Student: What is the target, and where does the binder sit?

Tutor: It is a recombinase zinc beta ribbon domain-containing protein from Micromonosporaceae, possibly just one domain of it. The site consists of short strands and neighboring loops, offering hydrophobic side chains and exposed backbone.

Student: Here is the target sequence: MGIMVTAQPRGSRSDPYFLRGLLYCGERRLVPVYSARSARYYACPNLRCRRLLVLAEEIEQLVWGRYVQLNADAADTVSRDRRRDALLTVLQGVRIGASLNDLDFSWRD

The starting binder is this nanobody: QVQLQESGGGLVQAGGSLRLSCAASGTLSKFENVGWYRQAPGKERELVAGIYLPDIIIYADSVKGRFTISRDNAKNTVYLQMNSLKPEDTAVYYCAVAGSSSSSSSDDNIYWGQGTQVTVSS

Folding the sequences together gives this model.
């Protein structure tokens, strides 16, 4: 089940991980995790992955920033707890490459 | 190669506790990354907790505050203490170990245990 994008649940007002299910490292979907000190990450479930942990705030700012660049008027009215629903209308997923400067966005038609 | 054997699973009432153990057949300290995963019927295997070198400990959001992962290199064992268990925690639990991708080790595989069933009844 390599690159097929699965159906994504809608956002929850209490869910701080608005990219849940949307981030990939290679073919592996990243999963939301907490550290013992409450830092939020998206983690690769593959224990051998070079990019095991991605700081959630950092990748969320990058992905949301790209949405804003492409959808400025729509973005202006979107509160943080509605960002996931907004992203799901246009985005299938984001693959993270060699660094966070190397994001490959898969947009919906 | 290393073999992993989980133990400590079983049937427990909601609110109860279980401690899972994962005994390694070799030297556990050679593996920089360890994790516990679980798979419920009809669902994909999911990460539950991990210890990544040097000392990053992470937990899936669904188990934070209730589960504790630890490793004891002298005993070649990884543990998962599970408290305040819920029916939603019912799954087969697997431990896994790997070296980091930055290591020059001779082994680039992830090693998995056979799994241990945890069933939480209401």
């Amino acid at each position: 089940m390599g690159i097929m994008v699965t159906a994504q649940p809608r956002g929850s007002r209490s869910d701080p991980y608005f990219l849940r299910g949307l981030l990939y490292c290679g073919e592996r979907r990243l999963v939301p995790v907490y550290s013992a000190r409450s830092a939020r990450y998206y983690a690769c479930p593959n224990l051998r992955c070079r990019r095991l942990l991605v700081l959630a705030e950092e990748i969320e700012q990058l992905v949301w920033g790209r949405y804003v660049q492409l959808n400025a008027d729509a973005a202006d009215t979107v509160s943080r707890d509605r960002r996931r629903d907004a992203l799901l209308t246009v985005l299938q997923g984001v693959r993270i490459g060699a660094s966070l400067n190397d994001l490959d966005f898969s947009w919906r038609d | 190669q290393v073999q992993l054997q989980e133990s400590g699973g079983g049937l427990v009432q909601a609110g109860g506790s279980l401690r899972l153990s994962c005994a390694a057949s070799g030297t556990l300290s050679k593996f920089e990354n360890v994790g516990w995963y679980r798979q419920a019927p009809g669902k994909e295997r999911e990460l539950v907790a991990g210890i990544y070198l040097p000392d990053i400990i992470i937990y899936a959001d669904s188990v934070k505050g209730r589960f504790t992962i630890s490793r004891d290199n002298a005993k070649n064992t990884v543990y998962l203490q599970m408290n305040s268990l819920k029916p939603e925690d019912t799954a087969v639990y697997y431990c896994a170990v790997a070296g980091s991708s930055s290591s020059s080790s001779s082994d680039d595989n992830i090693y998995w245990g056979q799994g241990t069933q945890v069933t939480v009844s209401s």

How do they meet?

Tutor: All structures here are computed, and each effect on binding is a judgment drawn from a prediction model's assessment of the interface, not a measurement. Numbering runs sequentially along each chain rather than by an antibody scheme. The binder's CDR2 pairs with the target's backbone at Y34 and A36, while CDR1 and CDR3 gather around target L47 and R48.

Student: The first trial makes N33I and A96Y in the starting design. What happens?

Tutor: The predicted effect is negative. Binder N33, in CDR1, packs against target L47 and hydrogen bonds to its backbone. Isoleucine has no polar group for that bond and only grazes target L52. In CDR3, Y96 reaches target L47, but binder Y52 and A98 lose it, so the added bulk may displace existing contacts.

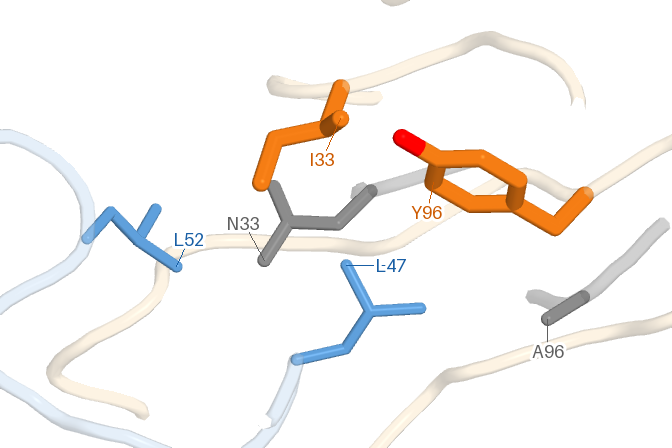
N33I and A96Y near target L47 and L52, with old side chains gray, new ones orange and target residues blue. Here and below, any dashes link polar atoms that lie close in one sampled model; only those that persist from model to model count as bonds in the text.

Student: What about I58Y with Y59N, both in CDR2?

Tutor: This is expected to be a much weaker binder. In the starting design, binder I58 lies against target V33, Y34, S35 and L53, while binder Y59 pairs backbones with target Y34. The variant has no reliable placement, so it is only an inference that tyrosine is too bulky for the isoleucine's spot.

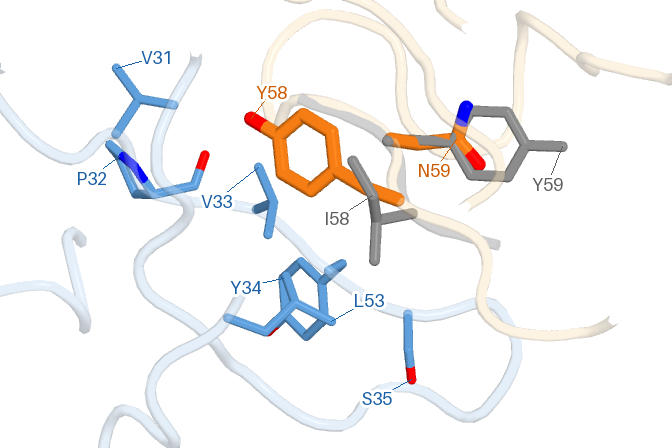
I58Y and Y59N overlaid on the earlier pose, beside target V31 through S35 and L53.

Student: And A98W with D108L, in CDR3?

Tutor: Their predicted effect is negative. Binder A98 touches target L47 and R48, whereas tryptophan keeps only L47. Binder L108 gains a backbone hydrogen bond to target R48, but binder N33 and Y37 lose their bonds to the target's backbone at L47 and P45. The large ring may push that loop away.

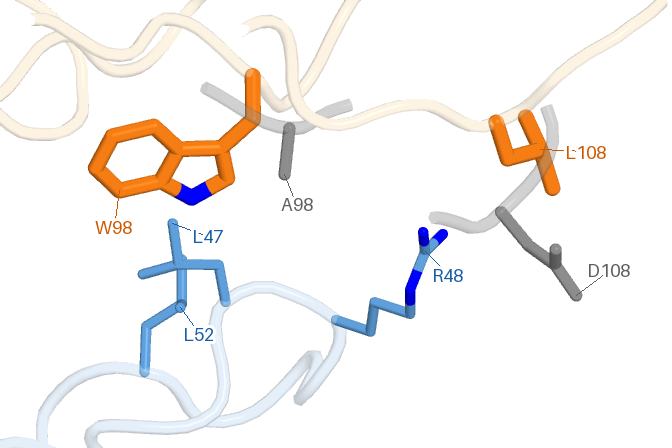
A98W and D108L with target L47, R48 and L52.

Student: How do P54G in CDR2 and N109K in CDR3 fare?

Tutor: The predicted effect is strongly positive, and this becomes the working design. Binder position 54 has no consistent target contact before or after, and 109 only brushes target R48 either way. The gains lie elsewhere: binder Y52 hydrogen bonds to the backbone of target C44, and binder L53 settles against target L52, though binder I58 leaves target Y34. Replacing rigid proline with flexible glycine may let CDR2 fit more closely, but the trial cannot separate the edits.

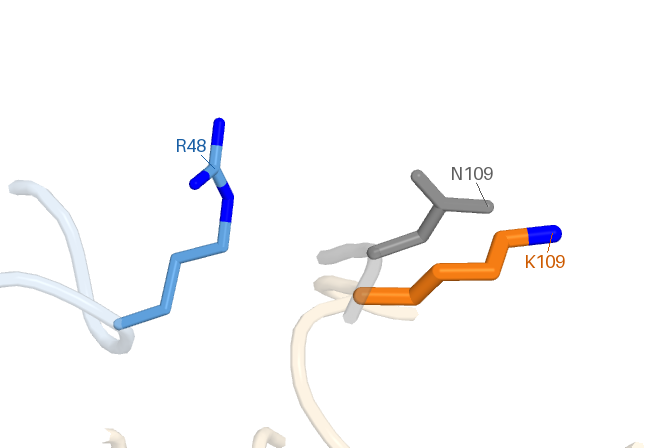
N109K beside target R48.

Student: What follows from V34M and I58T?

Tutor: A far weaker binder is expected, with no dependable pose. Binder V34, in CDR1, hardly reaches target L47, while binder I58 rests on target V33, S35 and L53. Smaller, more polar threonine probably covers that patch poorly, although methionine could also disturb the nanobody's core.

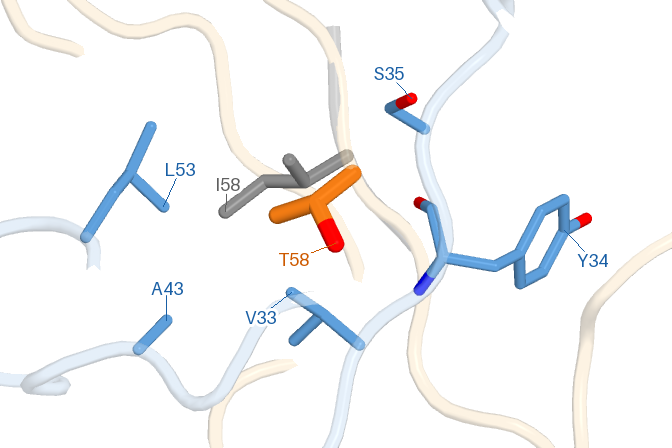
I58T overlaid on the earlier pose, near target V33, Y34, S35, A43 and L53.

Student: Suppose the edits are Y52N and K109R?

Tutor: The predicted effect is sharply negative, and the complex becomes uncertain. Binder Y52, in CDR2, spans target L47, L52 and L53 while bonding to the backbone of target C44. Asparagine lacks both the reach and the broad nonpolar face. That seems a likelier cause than exchanging positive side chains at peripheral binder position 109.

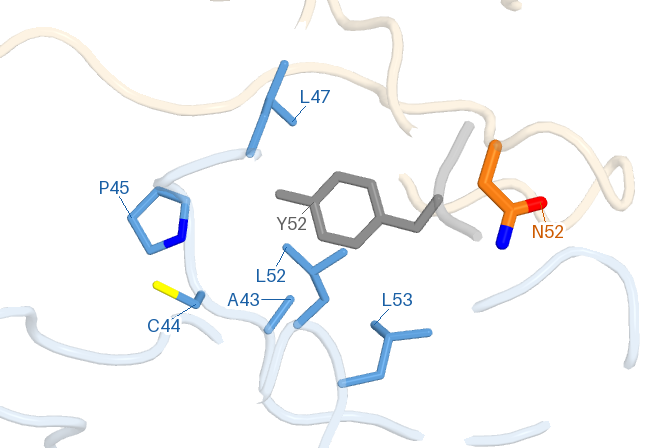
Y52N overlaid on the earlier pose, among target A43, C44, P45, L47, L52 and L53.

Student: What do V97E and K109W do in CDR3?

Tutor: The predicted effect is about neutral, so the working design stays. Before and after, binder 97 only skims target L47 and binder 109 only skims target R48, which may explain the tolerance. Binder N33 loses its hydrogen bond and binder S101 leaves target R50, without an evident cost.

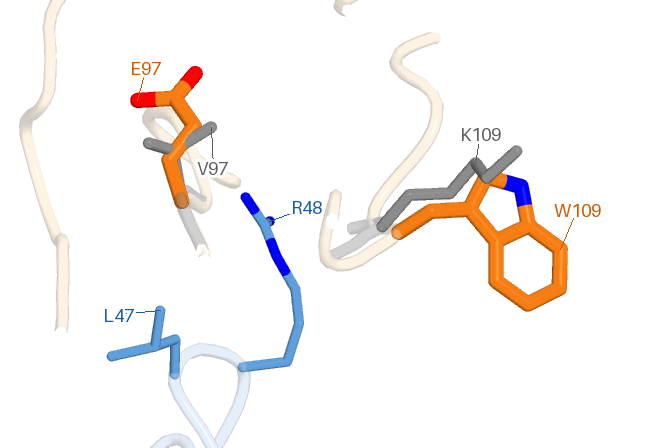
V97E and K109W beside target L47 and R48.

Student: How about N33W with A96F?

Tutor: That pair is expected to make a much weaker binder. Tryptophan replaces binder N33's small amide against target L47, and phenylalanine replaces an alanine that just reaches the same leucine. No trustworthy pose emerges. Crowding is plausible, especially since the previous trial suggests that losing the hydrogen bond need not be costly.

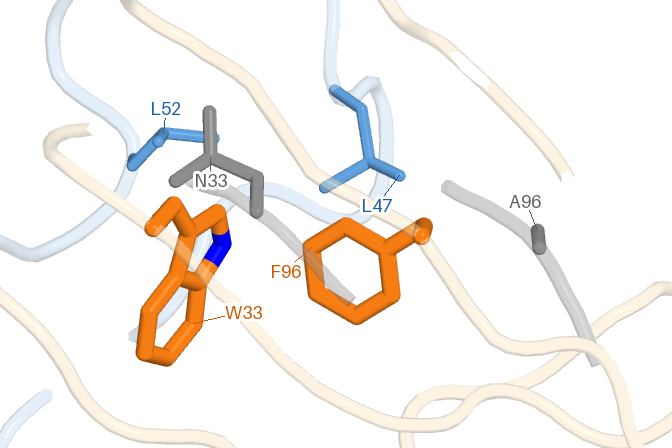
N33W and A96F near target L47 and L52.

Student: And G35R in CDR1 together with D108E?

Tutor: A large negative effect is predicted. Arginine presses on target L47 where glycine scarcely touches it, and binder 108 loses its faint contact with target R48. The binder shifts, its N33 leaving target L47 and its Y37 no longer resting on target P45. A long, charged side chain probably suits this snug, nonpolar spot badly.

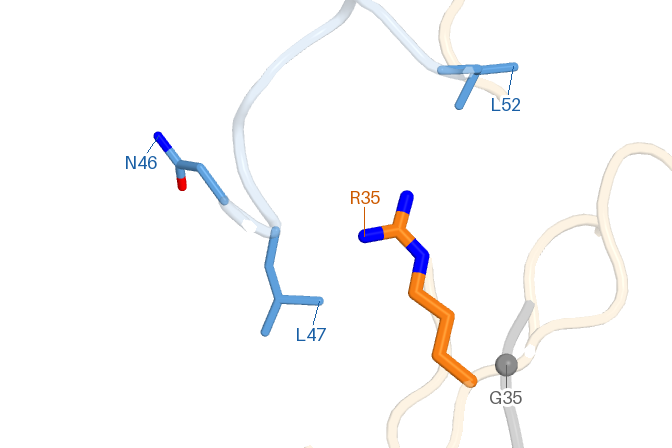
G35R with target N46, L47 and L52.

Student: What comes of I57P and Y59M in CDR2?

Tutor: This is expected to be a stronger binder, and it becomes the working design. Proline has no backbone NH, and binder 57 gives up its backbone bond with target A36, keeping only light contact. Binder M59, like the tyrosine, packs on target Y34 and pairs with its backbone. The framework gains contacts: binder L47 meets target V31, and binder D61 lies against target Y17 and pairs backbones with target P32. These may outweigh the lost bond, though neither edit can be credited alone.

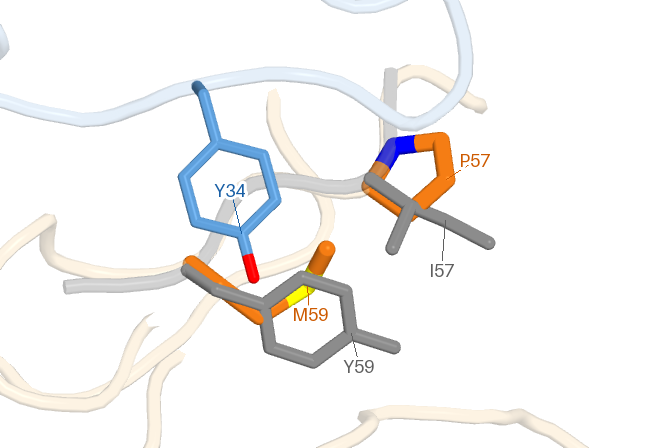
I57P and Y59M beside target Y34.

Student: What if I58K is combined with D108E?

Tutor: The predicted effect is heavily negative, with no credible placement on the target. Binder I58 sits on target V33 and L53, where lysine would probably bury a charge. Binder D108 now has a backbone hydrogen bond to target R48, which glutamate could preserve in principle, but that edit also appears in an earlier unfavorable pair and cannot be cleared.

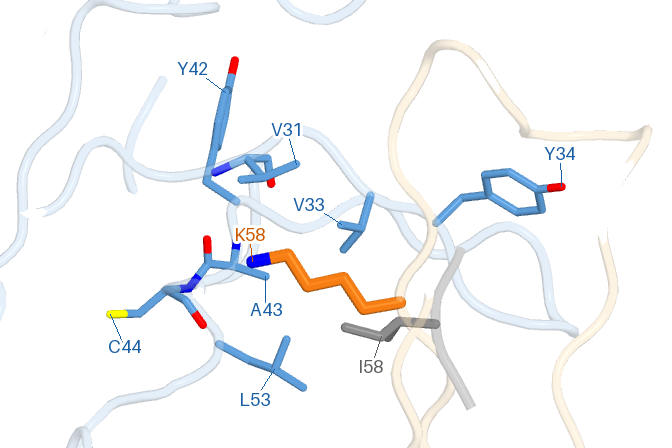
I58K overlaid on the earlier pose, near target V31, V33, Y34, Y42, A43, C44 and L53.

Student: What is the outcome for A96V and I110Q in CDR3?

Tutor: A weaker binder is expected. Valine at binder 96 makes fuller contact with target L47. Binder I110 packs against target L47 and R48; glutamine keeps R48 but trades the leucine packing for a hydrogen bond to its backbone. Binder I58 also loses target L53. The new bond apparently does not repay the lost hydrophobic contact.

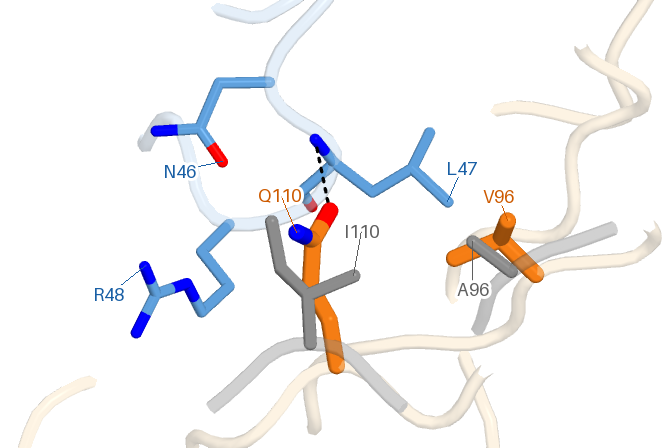
A96V and I110Q with target N46, L47 and R48.

Student: And Y52G with M59W?

Tutor: The predicted effect is strongly negative. Glycine removes binder Y52's bond to target C44 and its cover over target L47, L52 and L53. Binder W59 keeps methionine's contacts with target Y34 and extends to target S35 and A36. However, binder L47 loses target V31, and binder I56 loses target L53. The missing tyrosine is the likeliest cause.

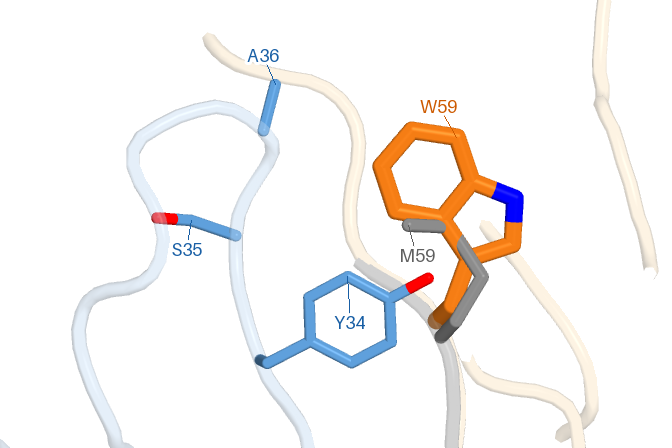
M59W along target Y34, S35 and A36.

Student: What happens when Y52G accompanies N33W?

Tutor: This variant is expected to be a far weaker binder, and its position is unresolved. Binder N33 and Y52 both hold target L47 in the working design. The new tryptophan apparently cannot stand in for the removed ring, and each edit also fares badly in another pairing.

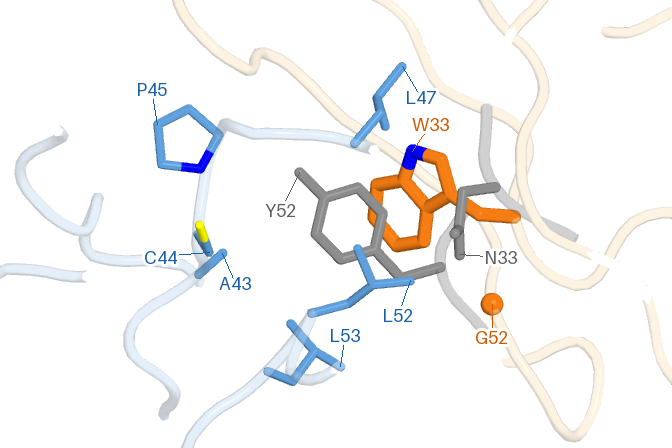
Y52G and N33W among target A43, C44, P45, L47, L52 and L53.

Student: How do M59Y and I110F compare with the working design?

Tutor: Their predicted effect is negative. Binder F110 adds target N46 to the isoleucine's contacts. The restored binder Y59 keeps its backbone bond with target Y34 but loses methionine's packing there. Binder D61 moves from target Y17 to Y34, and binder L47 leaves target V31. That last contact also disappears with tryptophan at 59, hinting that slender methionine lets the framework approach.

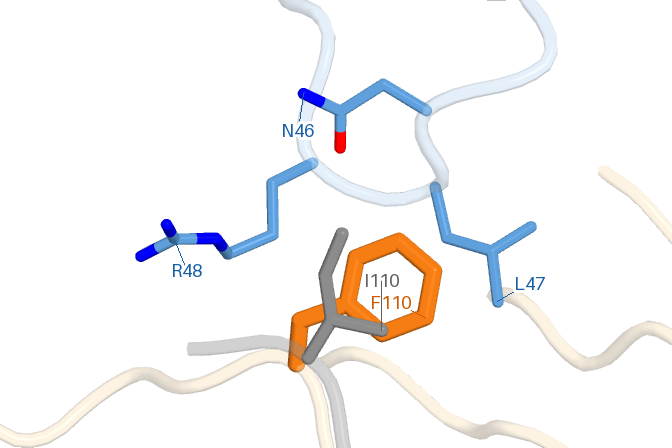
I110F beside target N46, L47 and R48.

Student: What about N33L and A96I?

Tutor: A much weaker binder is expected, again without a reliable pose. Leucine cannot make binder N33's side-chain bond to the backbone of target L47, and isoleucine adds bulk where binder A96 just reaches that residue. The pair may overfill the space around it.

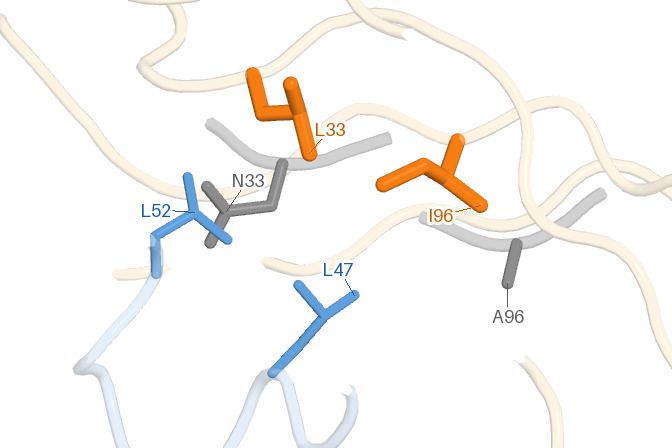
N33L and A96I near target L47 and L52.

Student: Which design is best overall?

Tutor: The one carrying P54G, I57P, Y59M and N109K. It is expected to be a much stronger binder than the start, and its interface is confidently predicted.

Its sequence is: QVQLQESGGGLVQAGGSLRLSCAASGTLSKFENVGWYRQAPGKERELVAGIYLGDIPIMADSVKGRFTISRDNAKNTVYLQMNSLKPEDTAVYYCAVAGSSSSSSSDDKIYWGQGTQVTVSS

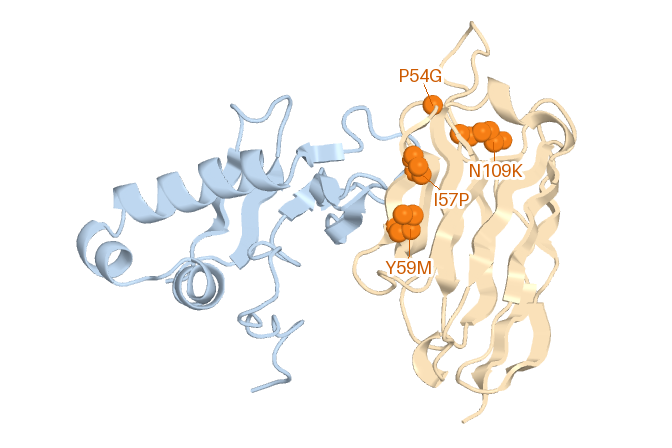
The final complex, with the target pale blue, the binder pale orange and side chains that differ from the start as orange spheres.

Student: So what does this target want from a binder?

Tutor: The predictions favor a close fit around target L47, with binder N33 and Y37 hydrogen bonding to that loop's backbone, small residues at binder 35, 96 and 98, and isoleucine at 110. In CDR2, they favor tyrosine at 52 to cover the target's leucines and bond to its C44, and isoleucine at 58 against target V33 and L53.

They also favor binder G54 with K109, and P57 with M59. With these in place, binder M59 pairs with target Y34, and binder D61 forms a salt bridge with target R20, despite lying near the like-charged target D15. Binder 97 and 109 appear tolerant.

Every edit comes paired, so individual preferences remain inferences. Still, the predictions argue against crowding target L47, shrinking binder Y52, or putting polar, charged or aromatic side chains at binder 58.